Nanobody substitutions against 3-oxoacyl-ACP synthase

The target is 3-oxoacyl-ACP synthase from the Bacillus cereus group, possibly a single domain: MGINELIEEQTKIKRPILTPEEQEIIEKKIIDSYTSESEILLTYFEDGRLLTCYMTVVNMNSLKRSITCTDPYHNKIKINFKDIIHIQ

The starting binder is a nanobody, numbered sequentially rather than by an antibody scheme: DVQLVESGGGLVQAGGSLGLSCAASGTIANSISMGWYRQAPGKQREMVATSGLLYNNHYADSAKGRFTISRDNAKNTVYLQMNSLKPEDTAVYYCNYKTYSRGSSEYNYWGQGTQVTVSS

All structures and binding effects here are predicted, not measured.

Q: Binder Leu53, in CDR2, rests against target Glu27, Ile30 and Phe81, while Ser104, in CDR3, grazes target Thr35. Do Leu53Asn and Ser104Phe make the association less stable?

A: Yes, it is predicted to be far less stable, and the variant has no reliable placement. Asparagine may suit that oily patch poorly, though the bulky phenylalanine could also contribute.

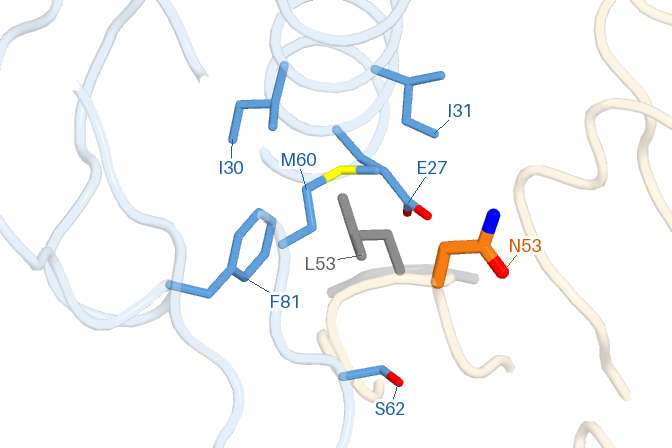
Leu53Asn, with the old side chain gray, the new one orange, and target residues including Glu27, Ile30 and Phe81 blue. In every panel, a dashed line is a polar contact in that particular model; the discussion ignores those that don't recur across predictions.

Q: Binder Gly52 skims target Glu27, to which the Leu53 backbone hydrogen-bonds. Do Gly52Thr and Leu53His compromise recognition?

A: Yes, predicted recognition suffers badly, and the contacts are uncertain. A more polar residue at 53 is again a suspect, but it is not tested alone.

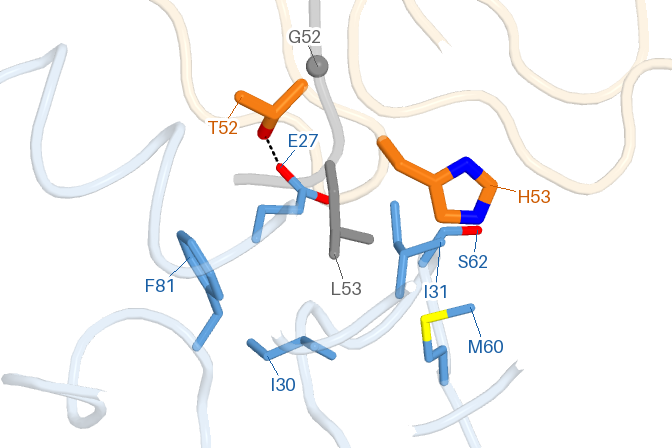
Leu53His and Gly52Thr near target Glu27, Ile30 and Phe81.

Q: In CDR3, binder Tyr100 lies against target Ile31, Tyr34 and Thr35, and Ser101 brushes the last two. After Tyr100Asp and Ser101Glu, does the binder attach better?

A: No, it is expected to attach far less well. No dependable pose emerges, perhaps because two acidic side chains cannot replace an aromatic ring on this uncharged stretch of helix.

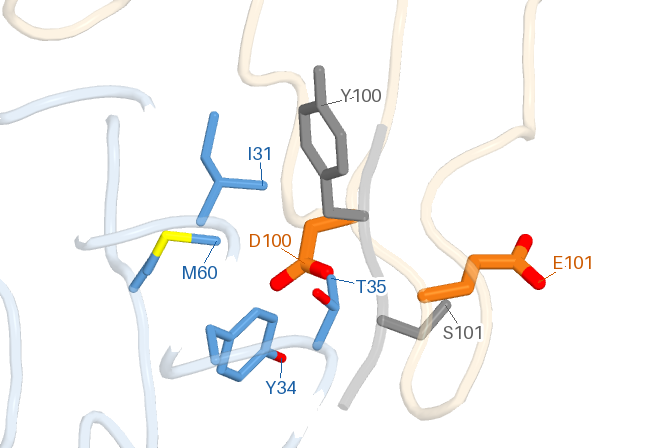
Tyr100Asp and Ser101Glu overlaid on the earlier pose, with target Ile31, Tyr34, Thr35 and Met60.

Q: Binder Gly52 sits beside target Glu27, and Gly103 shares a backbone hydrogen bond with target Thr35. Would Gly52Glu and Gly103Val hurt how the binder sticks?

A: Yes, they are predicted to hurt. The geometry is unresolved, but repulsion from Glu27 or crowding at the backbone bond is plausible.

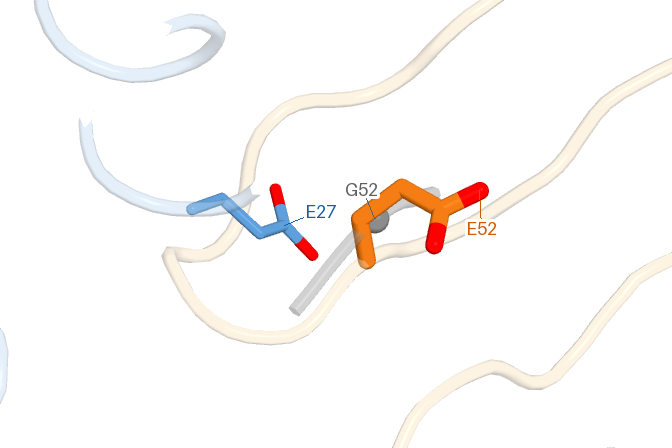
Gly52Glu beside target Glu27.

Q: Binder Arg102 forms a salt bridge with target Glu37 and leans on target Tyr34 and Val58; Gly52 just reaches target Glu27. With only Gly52Lys and Arg102Asn, would binding remain the same?

A: No, predicted binding decreases, with no trustworthy pose. Asparagine, short and neutral, cannot keep the salt bridge, which may explain part of the loss.

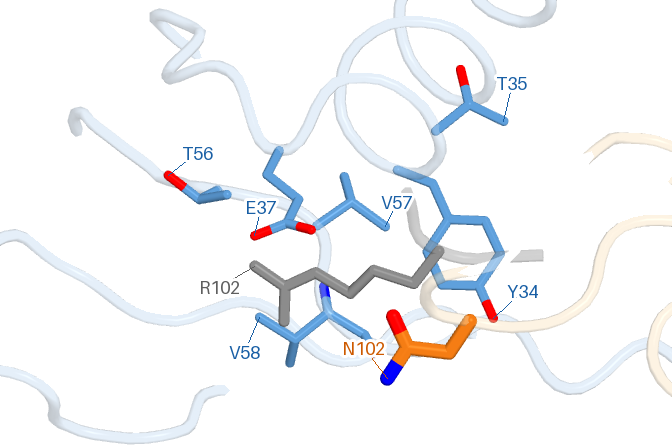
Arg102Asn overlaid on the earlier pose, near target Tyr34, Glu37 and Val58.

Q: Binder Gly52 lightly touches target Glu27, as Ser101 does target Tyr34 and Thr35. Do Gly52Asn and Ser101Asp improve binding?

A: No, the prediction is roughly neutral. Asn52 settles against Glu27, Asp101 stays peripheral, and binder His58 gains a hydrogen bond to target Glu24. Lost bonds to target Glu27 and Arg65 and lost contact with target Ile30 may cancel these gains. The starting design remains the running best.

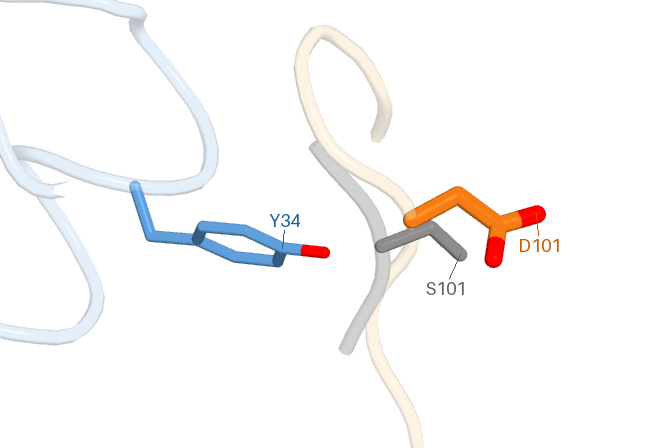
Ser101Asp beside target Tyr34.

Q: In CDR1, binder Asn30 grazes target Met60 and Asn61, and the Ser31 backbone hydrogen-bonds to target Ser62. Do Asn30His and Ser31Gly make the association less stable?

A: No, the modelled association becomes more stable, and both substitutions are kept. Gly31 retains the bond, while His30 makes no lasting contact. Binder Tyr100 now reaches target Met60, although Tyr55 loses its bond to target Arg65. Glycine may let the loops settle differently, but the contacts offer no clear explanation.

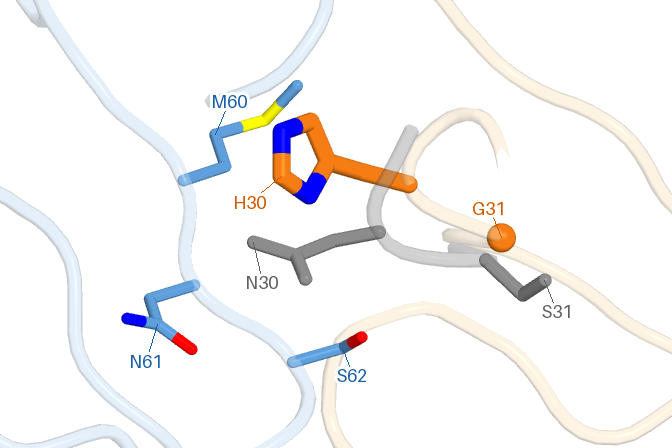
Asn30His and Ser31Gly with target Met60, Asn61 and Ser62.

Q: Binder Leu54 contacts target Ile26, Glu27 and Phe81, while Tyr55 meets target Arg65 and Phe81 and hydrogen-bonds to the target's Ser62 backbone. Do Leu54Met and Tyr55Phe compromise recognition?

A: Yes, predicted recognition worsens. Met54 keeps only Ile26 and Phe81, and Phe55 only Arg65. Losing the tyrosine hydroxyl and some packing probably accounts for the decline.

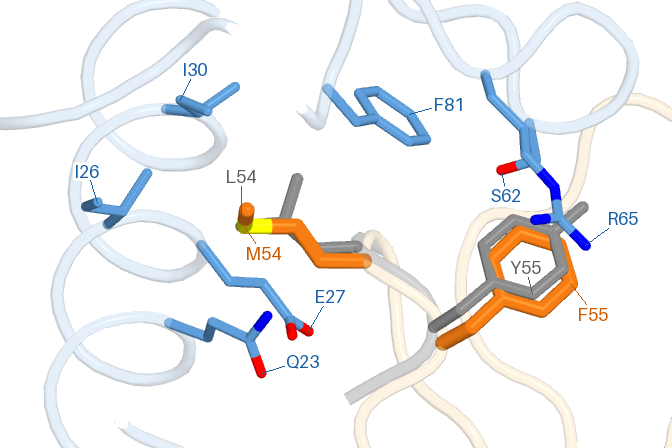
Leu54Met and Tyr55Phe near target Ile26, Glu27, Ser62, Arg65 and Phe81.

Q: Binder Ser33, in CDR1, skims target Glu27, and Arg102 pairs with target Glu37. After Ser33Glu and Arg102Asn, does the binder attach better?

A: No, it is predicted to attach far less well and cannot be placed reliably. Adding an acid near one glutamate while removing the other's positive partner is probably a poor charge match.

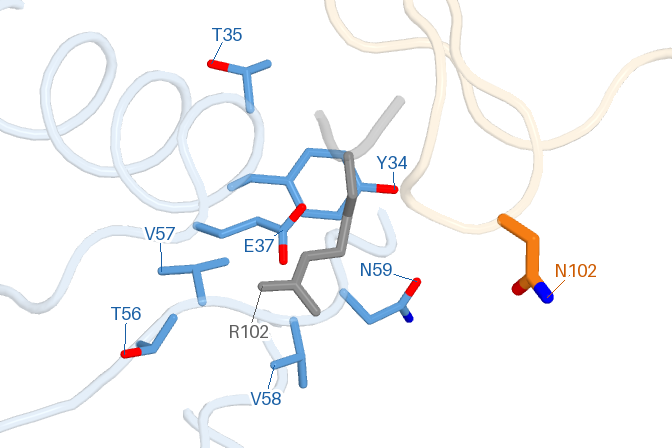
Arg102Asn superimposed on the earlier pose, with target Tyr34, Glu37 and Val58.

Q: Binder His58, in CDR2, hydrogen-bonds to target Glu24, while Ser105 has no consistent contact. Would His58Lys and Ser105Gly hurt how the binder sticks?

A: No, they are actually predicted to help, and both join the running best. Lys58 forms a salt bridge with Glu24 and Gly105 brushes target Thr35, though framework Asn73 loses its bond to target Ser62. A full positive charge plausibly suits the glutamate, but either substitution could supply the gain.

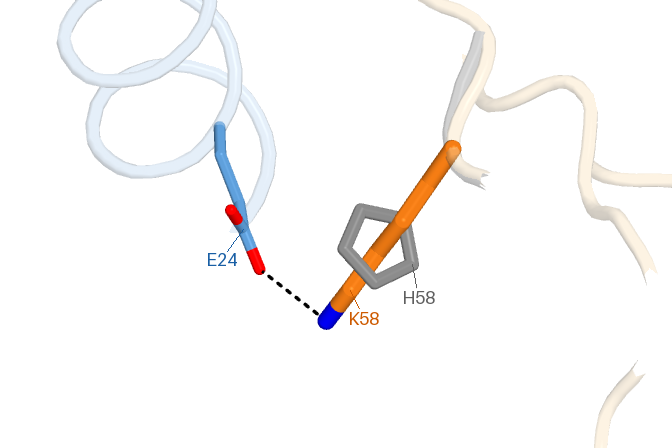
His58Lys beside target Glu24.

Q: Binder His30 now grazes target Leu63, and Leu54 rests on target Ile26, Glu27 and Phe81. If His30Ile and Leu54Trp were the only differences from the running best, would binding remain the same?

A: No, computed binding drops sharply. Binder Ile30 scarcely reaches target Ser62, Trp54 trades target Glu27 for Gln23, and binder Tyr55 leaves Phe81. The large indole may crowd its neighbour.

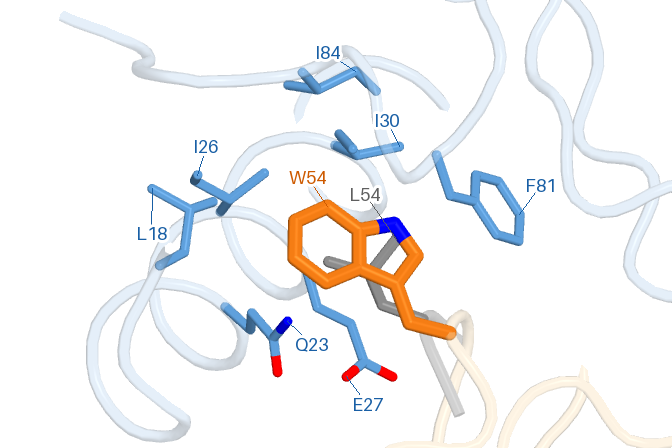
Leu54Trp among target Gln23, Ile26, Glu27 and Phe81.

Q: Binder Lys58 pairs with target Glu24, and Tyr100 spans target Ile31, Tyr34, Thr35 and Met60. Do Lys58Ile and Tyr100Val improve binding?

A: No, they make predicted binding worse. The salt bridge disappears, Val100 reaches only Ile31 and Thr35, and binder Gly103 loses its bond to Thr35. Lost charge and reach probably outweigh the contacts gained elsewhere.

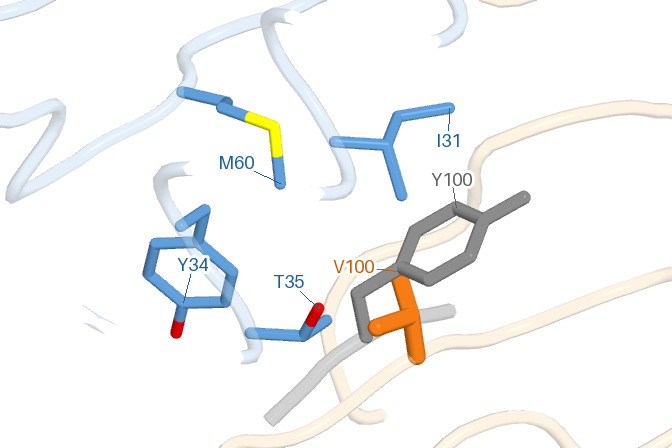
Tyr100Val with target Ile31, Tyr34, Thr35 and Met60.

Q: Binder Leu53 contacts target Glu27, Ile30, Met60 and Phe81, while Asn56 touches target Gln23 and hydrogen-bonds to Glu27. Do Leu53Pro and Asn56Val make the association less stable?

A: No, it is predicted to be far more stable, and both are carried forward. Pro53 sits against target Glu27, Ile31 and Met60, with a backbone bond to target Ser62. Val56 covers target Gln23, Glu24, Glu27 and Phe81, with a backbone bond to Glu27.

Between them, binder Leu54 leaves target Ile26 and gains backbone bonds to target Glu27 and Arg65, while Tyr55 gives up its Ser62 bond and Phe81 contact. Rigid proline and branched valine may together hold CDR2 in a shape that presents its backbone to the target.

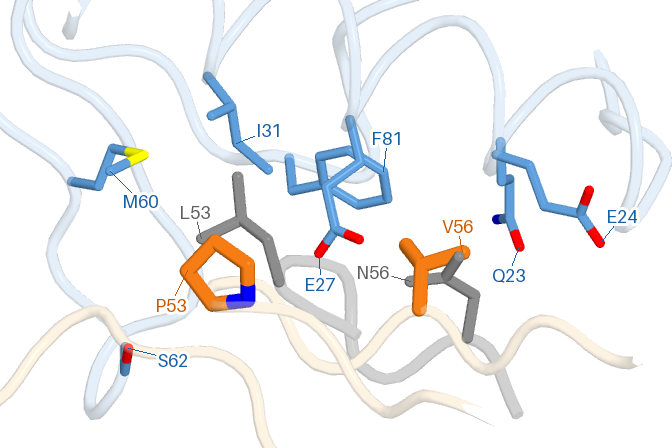
Leu53Pro and Asn56Val with target Gln23, Glu24, Glu27, Ile31, Met60, Ser62 and Phe81.

Q: Binder Leu54 now nestles among target Glu27, Ile30, Arg65, Ile67 and Phe81, and Tyr100 still covers target Ile31, Tyr34, Thr35 and Met60. Do Leu54Ile and Tyr100Met compromise recognition?

A: Yes, predicted recognition is severely compromised. The binder shifts, Ile54 loses Arg65 and Ile67, and Met100 retains only Thr35. Both replacements are hydrophobic, which suggests that shape matters as well as oiliness.

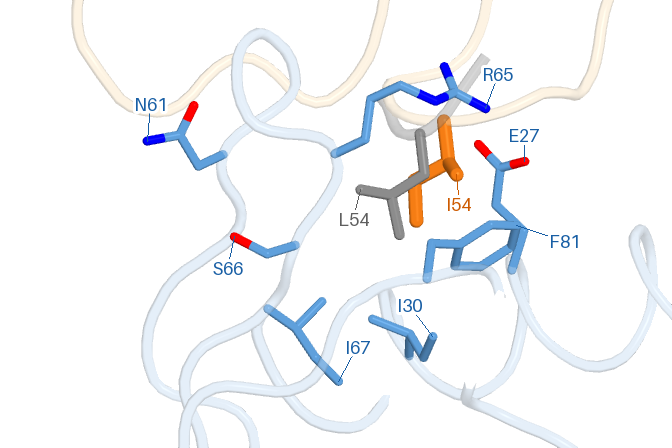
Leu54Ile among target Glu27, Ile30, Arg65, Ile67 and Phe81.

Q: Binder Pro53 engages target Glu27, Ile31, Met60 and Ser62, whereas Tyr59 has no regular partner. After Pro53Lys and Tyr59Arg, does the binder attach better?

A: No, it is expected to attach much less well. The pose moves, Lys53 makes only a backbone bond to Glu27, and Arg59 finds no steady partner. Binder Leu54 loses target Ile67 and Val56 its Glu27 bond, perhaps because the loop relaxes without proline.

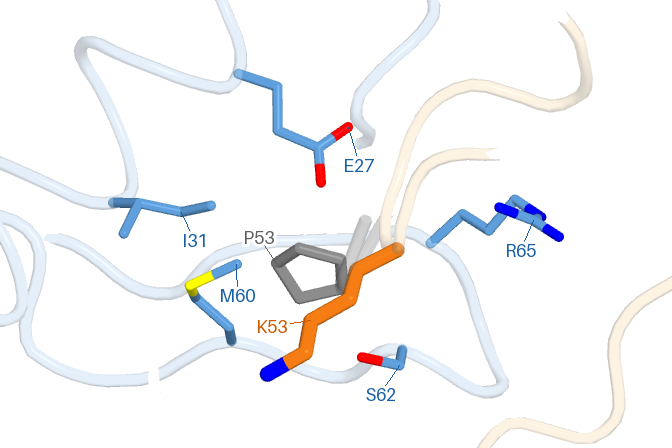
Pro53Lys near target Glu27, Ile31, Met60 and Ser62.

Q: Binder Leu54 reaches target Ile30, Ile67 and Phe81, and Tyr100 lies along target Ile31, Tyr34 and Thr35. Would Leu54Val and Tyr100Leu hurt how the binder sticks?

A: Yes, they are predicted to hurt greatly. No convincing arrangement emerges, and the smaller side chains may leave their sites underfilled.

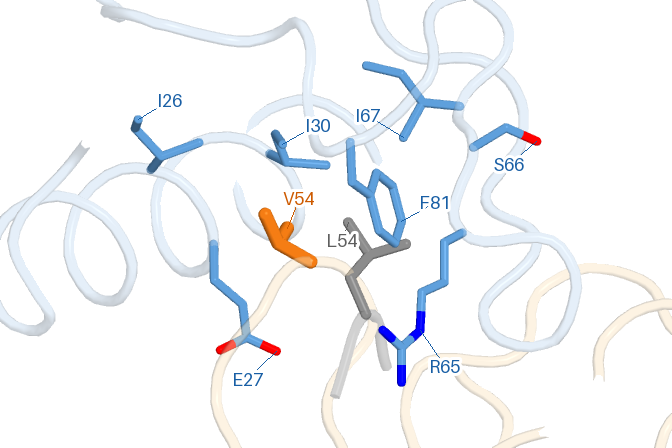
Leu54Val near target Ile30, Arg65, Ile67 and Phe81.

Q: The backbone of binder Pro53 bonds to target Ser62, and Arg102 pairs with target Glu37. With only Pro53Ile and Arg102Ser, would binding remain the same?

A: No, predicted binding falls steeply. Ile53 touches target Ile31, Met60 and Ser62 without the hydrogen bond, and Ser102 hardly reaches Glu37. Binder Leu54 and Tyr100 also lose some packing. A restored salt bridge from binder Lys58 to target Glu24 apparently cannot compensate.

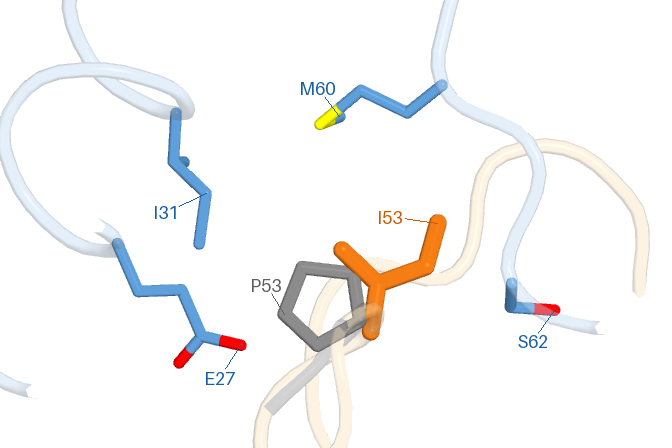
Pro53Ile with target Glu27, Ile31, Met60 and Ser62.

The overall best carries Asn30His, Ser31Gly, Leu53Pro, Asn56Val, His58Lys and Ser105Gly. Its interface is confidently modelled, and it is predicted to bind far better than the starting design.

Final sequence: DVQLVESGGGLVQAGGSLGLSCAASGTIAHGISMGWYRQAPGKQREMVATSGPLYVNKYADSAKGRFTISRDNAKNTVYLQMNSLKPEDTAVYYCNYKTYSRGSGEYNYWGQGTQVTVSS

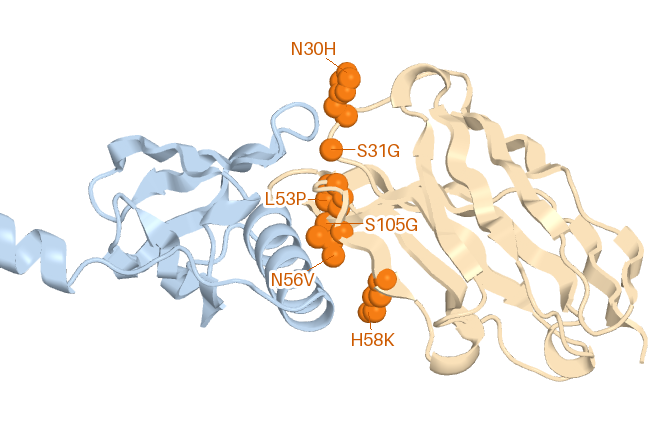
The final complex, with the target pale blue, the binder pale orange, and side chains that differ from the start as orange spheres.

The predictions favor an interface carried by CDR2 and CDR3, although paired substitutions leave each residue's share uncertain. In CDR2, they favor compact, nonpolar Pro53 and Val56 around Leu54, which fits among target Ile30, Ile67 and Phe81 while the loop's backbone bonds to target Glu27, Ser62 and Arg65. Binder Tyr55 rests on Ser62, and Lys58 places a positive charge by target Glu24, though without a salt bridge in the final model.

In CDR3, they favor a broad aromatic ring at 100 across target Ile31, Tyr34, Thr35 and Met60, a long positive side chain at 102 for target Glu37, and glycine at 103 for close backbone pairing with Tyr34 and Thr35. They argue against polar side chains at binder position 53, resizing or reshaping Leu54, giving up the ring of Tyr100, and removing the charge of Arg102.